The target was a DUF1874 domain-containing protein, possibly a single domain of it, with the sequence: MLYVLNSLIVPVDFQNKQGYIVSLWKIDLETARKIVREMPFTSAVGHEATAKVLSELLGVEISFNRITVKMKEGDAGLHFVLRTRLPEGKVLSEEELRQLDFDLVLSRVS

The starting design was an 89-residue minibinder with the sequence: SAFYREFLRQAREYGRRHGVNVIPVGVDEEDDEPPNEAFVIIFARNASDEEARRVARRAARMGGRRRLSAEEEDAFVEEVVRQVRRLRQ

Here is the predicted structure of the unmutated complex.
Amino acid sequence: MLYVLNSLIVPVDFQNKQGYIVSLWKIDLETARKIVREMPFTSAVGHEATAKVLSELLGVEISFNRITVKMKEGDAGLHFVLRTRLPEGKVLSEEELRQLDFDLVLSRVS
Amino acid sequence: SAFYREFLRQAREYGRRHGVNVIPVGVDEEDDEPPNEAFVIIFARNASDEEARRVARRAARMGGRRRLSAEEEDAFVEEVVRQVRRLRQ
Repeated sequence: MLYVLNSLIVPVDFQNKQGYIVSLWKIDLETARKIVREMPFTSAVGHEATAKVLSELLGVEISFNRITVKMKEGDAGLHFVLRTRLPEGKVLSEEELRQLDFDLVLSRVS
Repeated sequence: SAFYREFLRQAREYGRRHGVNVIPVGVDEEDDEPPNEAFVIIFARNASDEEARRVARRAARMGGRRRLSAEEEDAFVEEVVRQVRRLRQ
């Protein structure tokens, strides 16, 4: 499964395995757009403004969806990661989000 | 490169903040052109030494980086086990 996430968290489940290898690649926007256009994915973006900004950036609908993700072997993540650290609980508007630098990161659990 | 180092910094900070064992793999000292990728190993807080060794050896052999000698591989595996033990306490 490919997940779309709004943090650098790779949420793995330790009930069956005690350790995982996670591969991470910084990717550009064009590559991210190709991935979400060509592969089925599940949104796990838990902030409405972030989901809207991501939809605009990626050119496909990224839904607001507060779910608990447990990644297993073979799963991948596309992570939207702000370079600016925010105070705990701070929620940004769409306008604020558009002004901030970010990285796009692809992850793979193995 | 600046990407790889920043990525490792963020991964370690995340591990520290969330109480998860995050161990960077493929950290270079002498790479001429560091890759656009990073590997981390994520362990349960109570992971066994045996499991830590198994996963660490697999990670050492996976890399998109230079191939490690047997001595380098063993040193990496033992370093991972030391970190897992430290965090278990």

The site centred on a target strand running from G19 to K26. Strand 2 of the binder paired with it, binder A38, V40, I42 and A44 forming backbone hydrogen bonds with target L24, V22, Y20 and the adjoining loop residue Q18. Binder helix 1 lay against target L8, I9, L24 and K26, while helix 2 covered target Q18, G19 and I21.

All structures and changes in binding described here were computed, and none was measured. Each mutant carried substitutions in the binder and was compared with the parent sequence, meaning the best design at that point.

## Mutant 1: F39S and A47N

Binder F39, in strand 2, rested against target S23, and the loop residue A47 grazed target Q18. Binding of the F39S/A47N mutant was predicted to be weaker than that of the parent sequence, which was retained. The mutant could not be placed reliably on the target. Loss of the ring at position 39 may have mattered, but the effects of the two substitutions could not be separated.

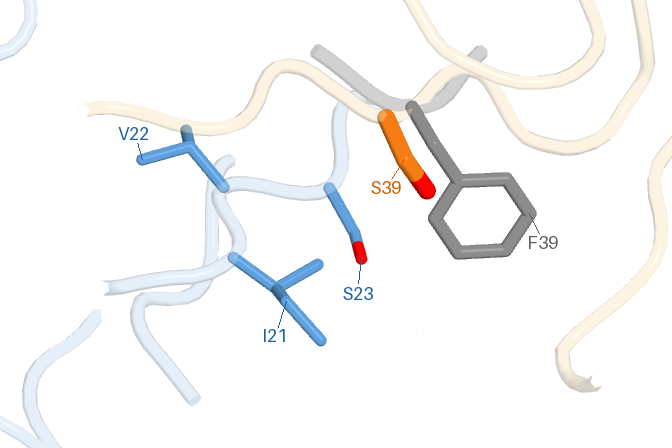
F39S is shown near target I21, V22 and S23, with the old side chain in gray, the new one in orange and target residues in blue. In every panel, a dashed line is a polar contact in that particular model; the text goes by what most predictions agree on, which may be fewer bonds.

## Mutant 2: R58F

R58, in binder helix 2, lay against target I21. With R58F, predicted engagement with the target faded, and the substitution was dropped. The phenylalanine still touched target I21, and binder I42 gained a contact with target V12, so the contacts did not explain the decline.

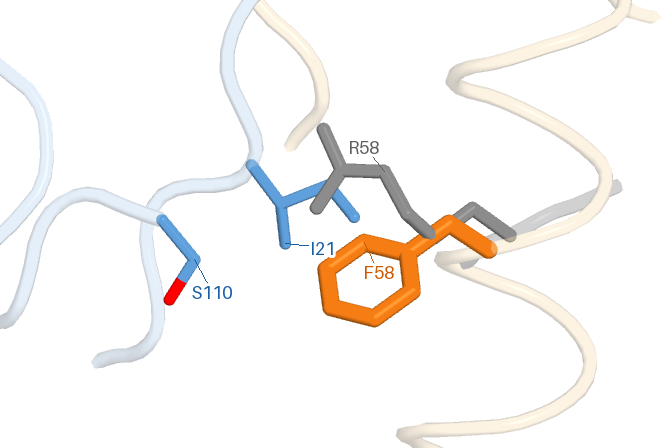
R58F is shown with target I21 and S110.

## Mutant 3: V55D

V55D replaced a helix 2 valine that sat against target G19 and I21. It worsened binding in the model and was not kept. No dependable bound arrangement emerged. A likely reason was the cost of stripping water from a charged carboxylate to set it against a nonpolar patch.

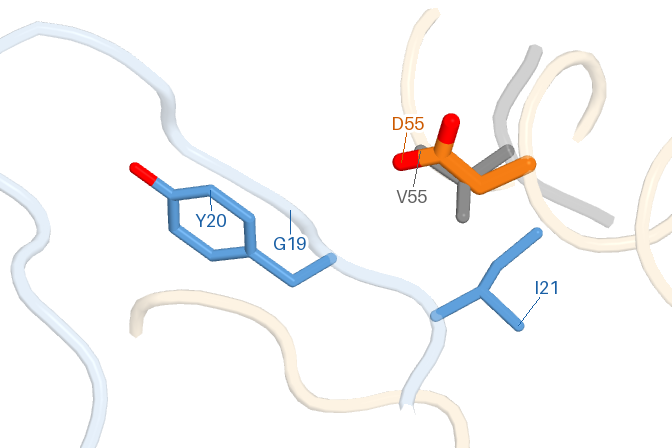
V55D is shown with target G19, Y20 and I21.

## Mutant 4: S48D

The binder loop residue S48 formed a hydrogen bond to target Q18 through its backbone. Computed binding of the S48D mutant was on par with that of the parent sequence, which stayed in place. Aspartate made the same bond, probably because a main-chain interaction depends little on the side chain.

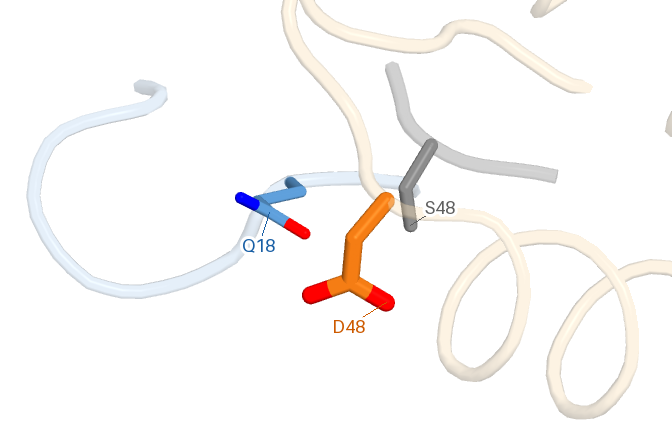
S48D is shown with target Q18.

## Mutant 5: F39Q and V55D

F39Q removed the binder ring next to target S23, and V55D again replaced the valine facing target G19 and I21. Engagement was predicted to weaken, and neither substitution was kept. The complex was too uncertain for contacts to be assigned. Because V55D had been unfavorable alone, it could have accounted for the result, leaving the effect of F39Q unknown.

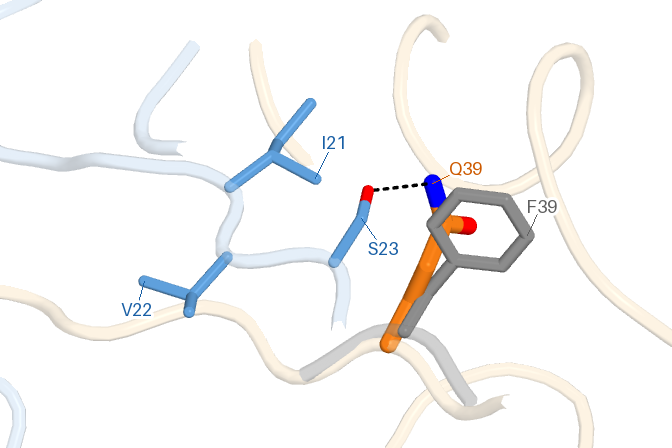
F39Q is shown with target I21, V22 and S23.

## Mutant 6: A11N

A11N changed a helix 1 alanine that had no consistent contact with the target. It greatly improved predicted binding, and this mutant became the parent sequence.

The asparagine formed hydrogen bonds to the backbone of target L8 and V10 and leaned on target I9. Other helix 1 contacts appeared as well: binder Y4 with target L24, binder E6 with target L8, and binder F7 with target V10. An amide can both donate and accept hydrogen bonds, which suits the exposed backbone of a loop. It probably anchored the helix there and helped its neighbors settle onto the target.

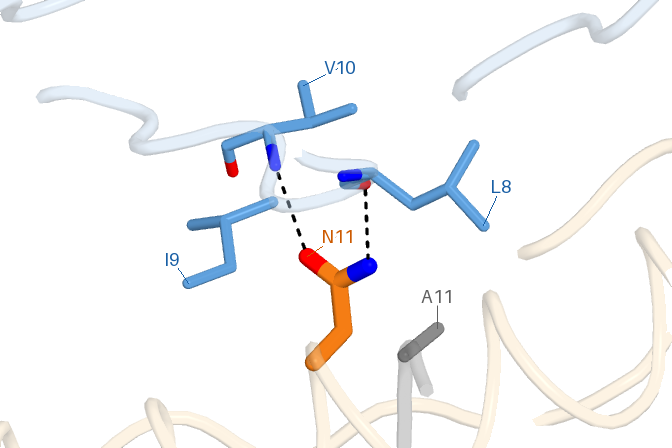
A11N is shown with target L8, I9 and V10, the old binder being superimposed on the new pose.

## Mutant 7: N11W

N11W put tryptophan in place of the asparagine that bonded to the backbone of target L8 and V10 and touched I9. Modelled engagement declined, so N11 was retained. The tryptophan lay against target I9, V10 and V22, and binder I42 reached target Y20, but the hydrogen bonds to the loop disappeared, along with the contacts that binder Y4, E6 and F7 had gained. Added nonpolar bulk apparently could not replace a well-placed polar anchor.

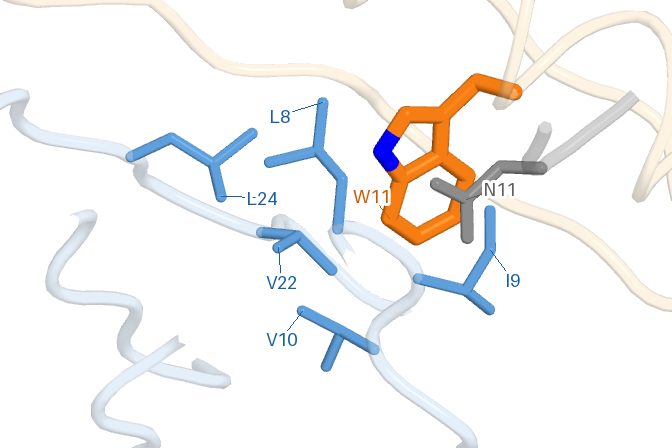
N11W is shown with target L8, I9, V10, V22 and L24.

## Mutant 8: N36G

N36G altered a binder loop residue that touched target K26 and shared a backbone hydrogen bond with it. The substitution left predicted binding about the same and was not adopted. Glycine only brushed target L24, but binder S1 formed hydrogen bonds to target K26 and D103, and binder E33 made a salt bridge with target K26. These gains may have offset the loss.

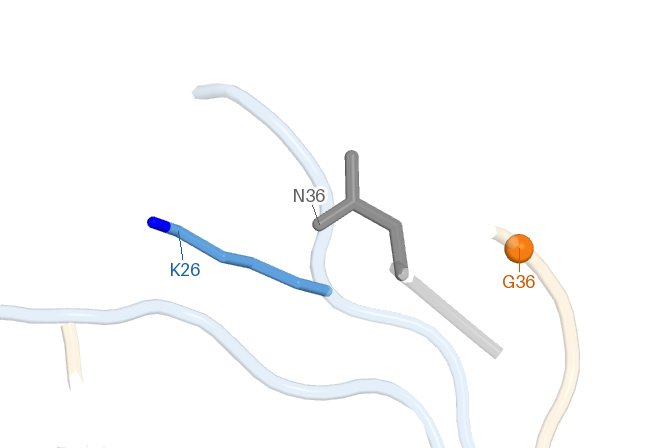
N36G is shown with target K26.

## Mutant 9: I42L

I42, in binder strand 2, contacted target V12, F14 and V22 and paired with the backbone of target Y20. Binding of the I42L mutant was predicted to be stronger, and it became the parent sequence, now carrying A11N and I42L. Leucine preserved the backbone bond and the contacts with target V12 and V22, while exchanging target F14 for V10. The two side chains are equal in size, so the gain probably came from shape, with leucine's more distant branch fitting this valine cluster better.

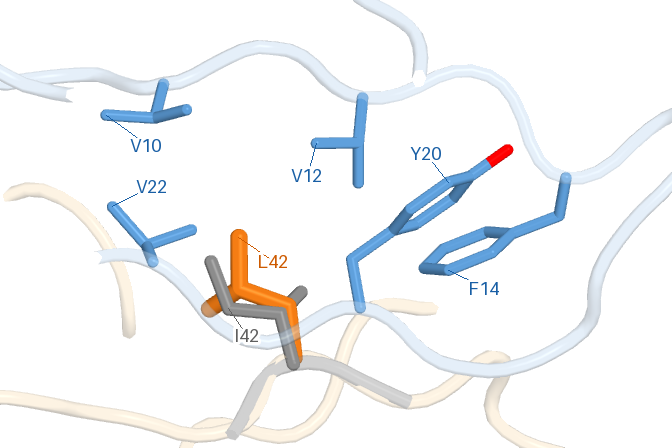
I42L is shown with target V10, V12, F14, Y20 and V22.

## Mutant 10: F43L

F43, in binder strand 2, lay over target G19. With F43L, predicted engagement remained steady, and the parent sequence was unchanged. Leucine still covered target G19, suggesting that a ring was not required. Binder V40 lost its side-chain contact with target V22, and binder R58 approached the likewise positive target K17, without evident net cost.

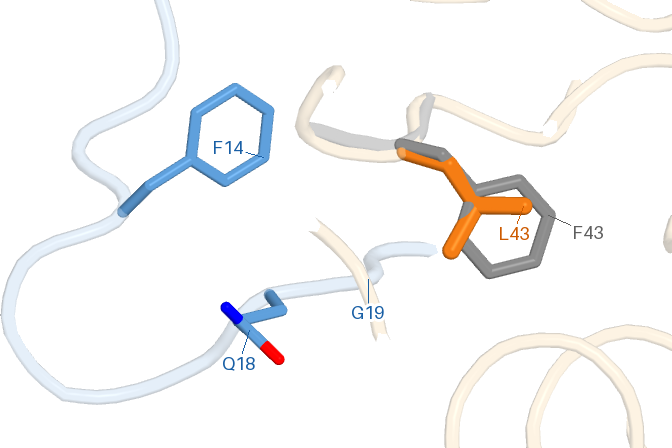
F43L is shown with target F14, Q18 and G19.

## Mutant 11: N11S

N11S shortened the helix 1 side chain that bonded to the backbone of target L8 and V10 and rested on I9. It sharply worsened computed binding and was discarded.

Serine made only a glancing contact with target I9. Binder F7 lost target V10, binder Q10 lost its hydrogen bond to the target L8 backbone, and binder Y14 lost target P11. Binder E6 and R9 gained contacts with target R85, while binder R58 neared the like charge of target K17. Although polar, serine was probably too short to bridge the loop backbone as the amide had.

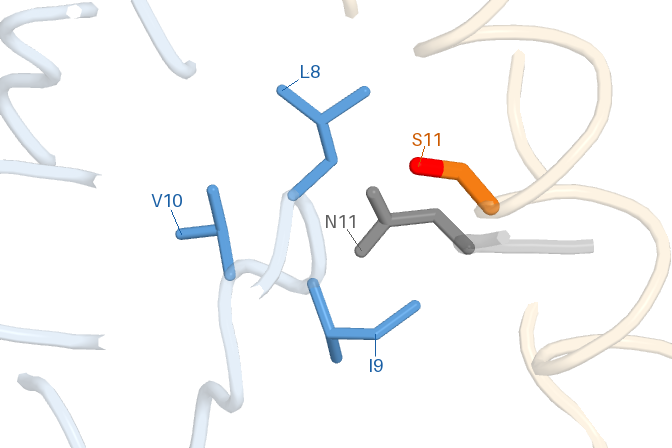
N11S is shown with target L8, I9 and V10.

## Mutant 12: F43M

F43M placed methionine at the strand 2 position covering target G19. Predicted binding was comparable to that of the parent sequence, which was kept. Methionine touched target Q18 and G19, again suggesting that several sizeable nonpolar side chains could serve here. Binder E6 and R9 met target R85, and binder R58 neared target K17, as with N11S, so those shifts were unlikely to explain that mutant's decline.

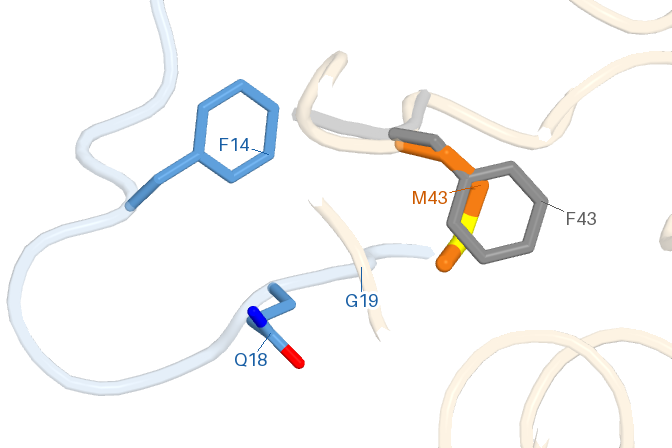
F43M is shown with target F14, Q18 and G19.

## Mutant 13: Y4S

Y4, in binder helix 1, rested on target L24. With Y4S, modelled engagement fell steeply, and tyrosine was retained. Serine had no lasting contact with the target, binder L42 lost target V10, and binder R58 moved near target K17. The large ring probably covered target L24 and helped support the adjacent nonpolar packing.

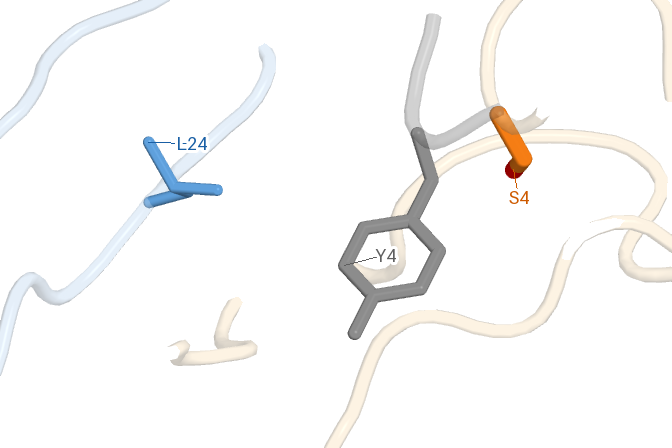
Y4S is shown with target L24.

## Mutant 14: F3Q and L42I

F3Q replaced a helix 1 ring lying against target K26 and V105, and L42I reverted the leucine that contacted target V10, V12 and V22. Together they made predicted binding much worse, and neither was kept.

Glutamine instead touched and hydrogen-bonded to target D103. Isoleucine kept the backbone bond to target Y20 but did not reach V10, and binder F39 gained target I21. The earlier comparison at position 42 suggested that the reversion explained part of the decline, with the loss of the F3 ring plausibly adding to it.

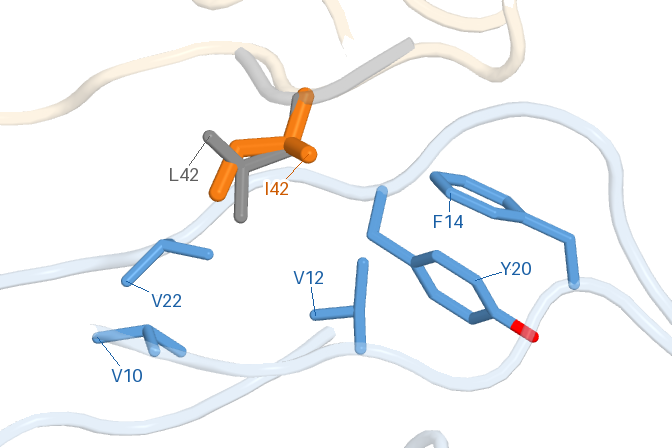
L42I is shown with target V10, V12, F14, Y20 and V22.

## Mutant 15: F39Y

F39Y added a hydroxyl to the strand 2 ring beside target S23. Computed binding roughly matched that of the parent sequence, and the substitution was not carried forward. Tyrosine made the same contact, and its hydroxyl apparently found no partner on the target.

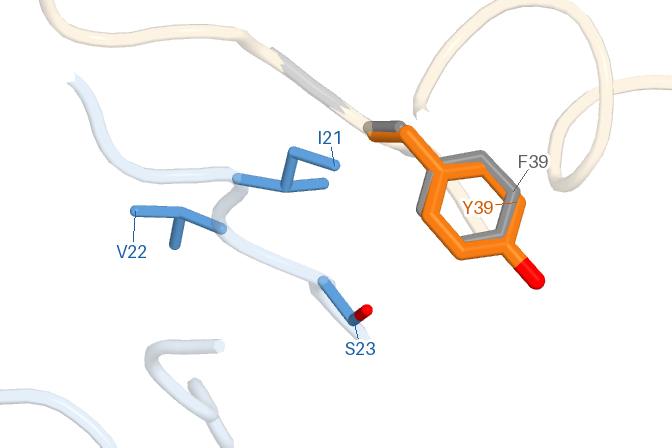
F39Y is shown with target I21, V22 and S23.

## Mutant 16: N21L and E37P

Binder N21, in strand 1, had no persistent target contact, while the binder loop residue E37 lay against target W25. With N21L and E37P, predicted engagement strengthened, and both joined A11N and I42L in the parent sequence.

Binder L21 still made no stable target contact, and P37 stayed on target W25. Binder F39 gained target I21, whereas binder V40 and A47 lost packing against target V22 and Q18, respectively. These changes did not clearly explain the gain. Proline may have stiffened the loop leading into strand 2, or leucine may have stabilized the binder's fold, but neither was tested alone.

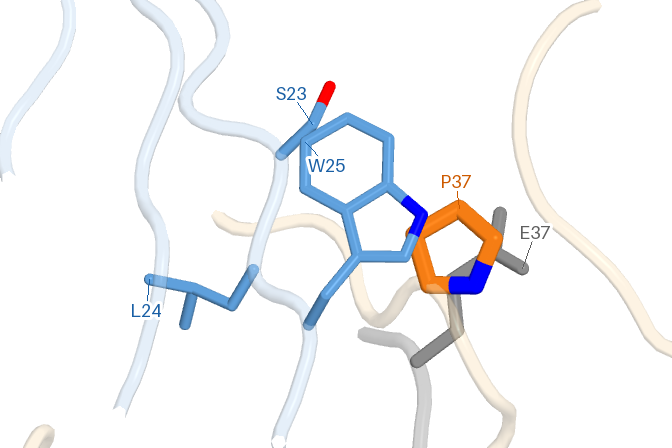
E37P is shown with target S23, L24 and W25.

## Mutant 17: F39H

F39H exchanged the binder ring, now touching target I21 and S23, for a smaller polar one. It left modelled binding essentially unchanged and was not adopted. Histidine lost target I21 but stayed against S23 and formed a hydrogen bond to it. Binder R58 also bonded to target S110, while binder S1 lost target K26. The polar gains may have balanced the lost packing.

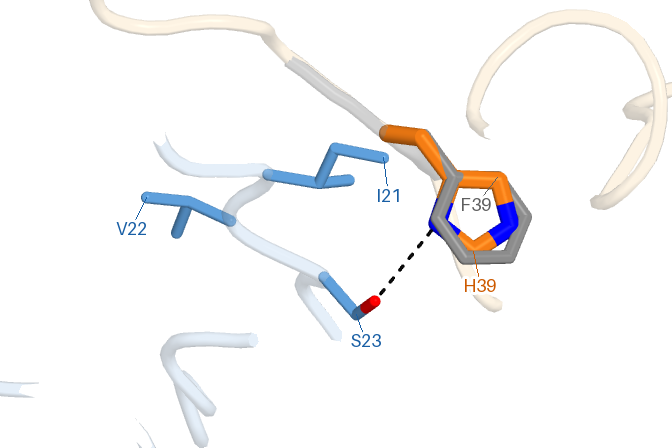
F39H is shown with target I21, V22 and S23.

## Mutant 18: Y14F

Y14, in binder helix 1, sat against target I9 and P11. Predicted binding of the Y14F mutant was level with that of the parent sequence, which was retained. Phenylalanine kept both contacts, although binder S1 lost target K26. The packing therefore seemed to rely on the ring, with little contribution from the hydroxyl.

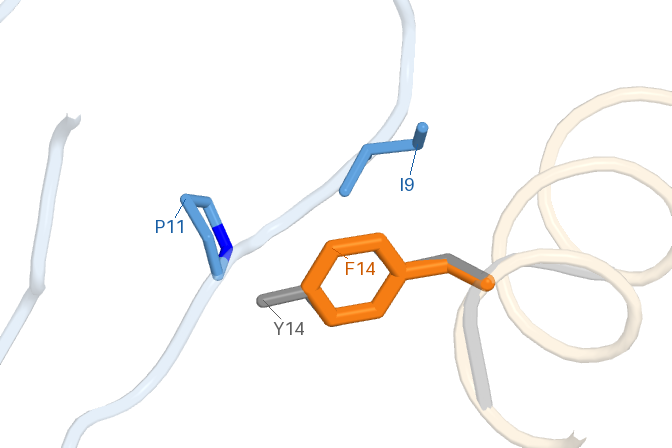
Y14F is shown with target I9 and P11.

## Final design and target preferences

The best design was mutant 16, which carried A11N, N21L, E37P and I42L and was predicted to bind far better than the starting design, with a confidently modelled interface. Its sequence was: SAFYREFLRQNREYGRRHGVLVIPVGVDEEDDEPPNPAFVILFARNASDEEARRVARRAARMGGRRRLSAEEEDAFVEEVVRQVRRLRQ

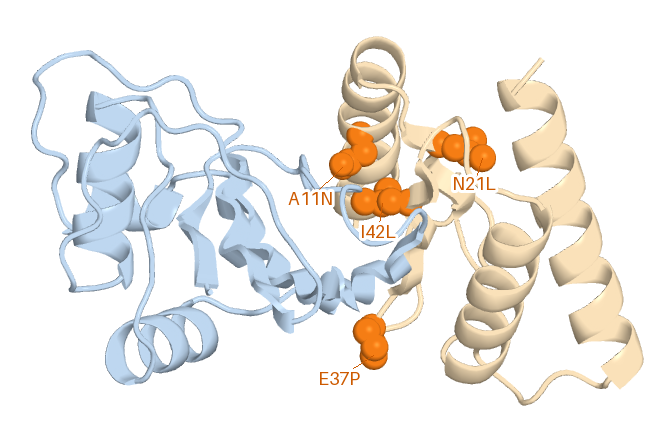
The final complex is shown with the target in pale blue, the binder in pale orange and the side chains that differ from the start as orange spheres.

The predictions favored a binder that paired a strand with the backbone of target Q18 to L24 and anchored a helix on the target L8 to V10 loop. Asparagine at binder position 11 supplied that anchor, which alanine, serine and tryptophan did not. Leucine was preferred to isoleucine at binder position 42, against target V10, V12 and V22. The predictions also favored keeping a large ring at binder position 4, over target L24, and probably at position 3, over target K26 and V105. Near target I21, binder V55 was preferred to aspartate and R58 to phenylalanine. Binder L21 and P37 were supported only as a pair.

Other binder positions were more permissive: 39 accepted phenylalanine, tyrosine or histidine, 43 accepted phenylalanine, leucine or methionine, and 14 accepted tyrosine or phenylalanine, while the loops tolerated G36 and D48. The predictions argued against shortening the amide at position 11 or replacing it with nonpolar bulk, removing the ring that covered target L24, and placing a negative charge against target G19 and I21.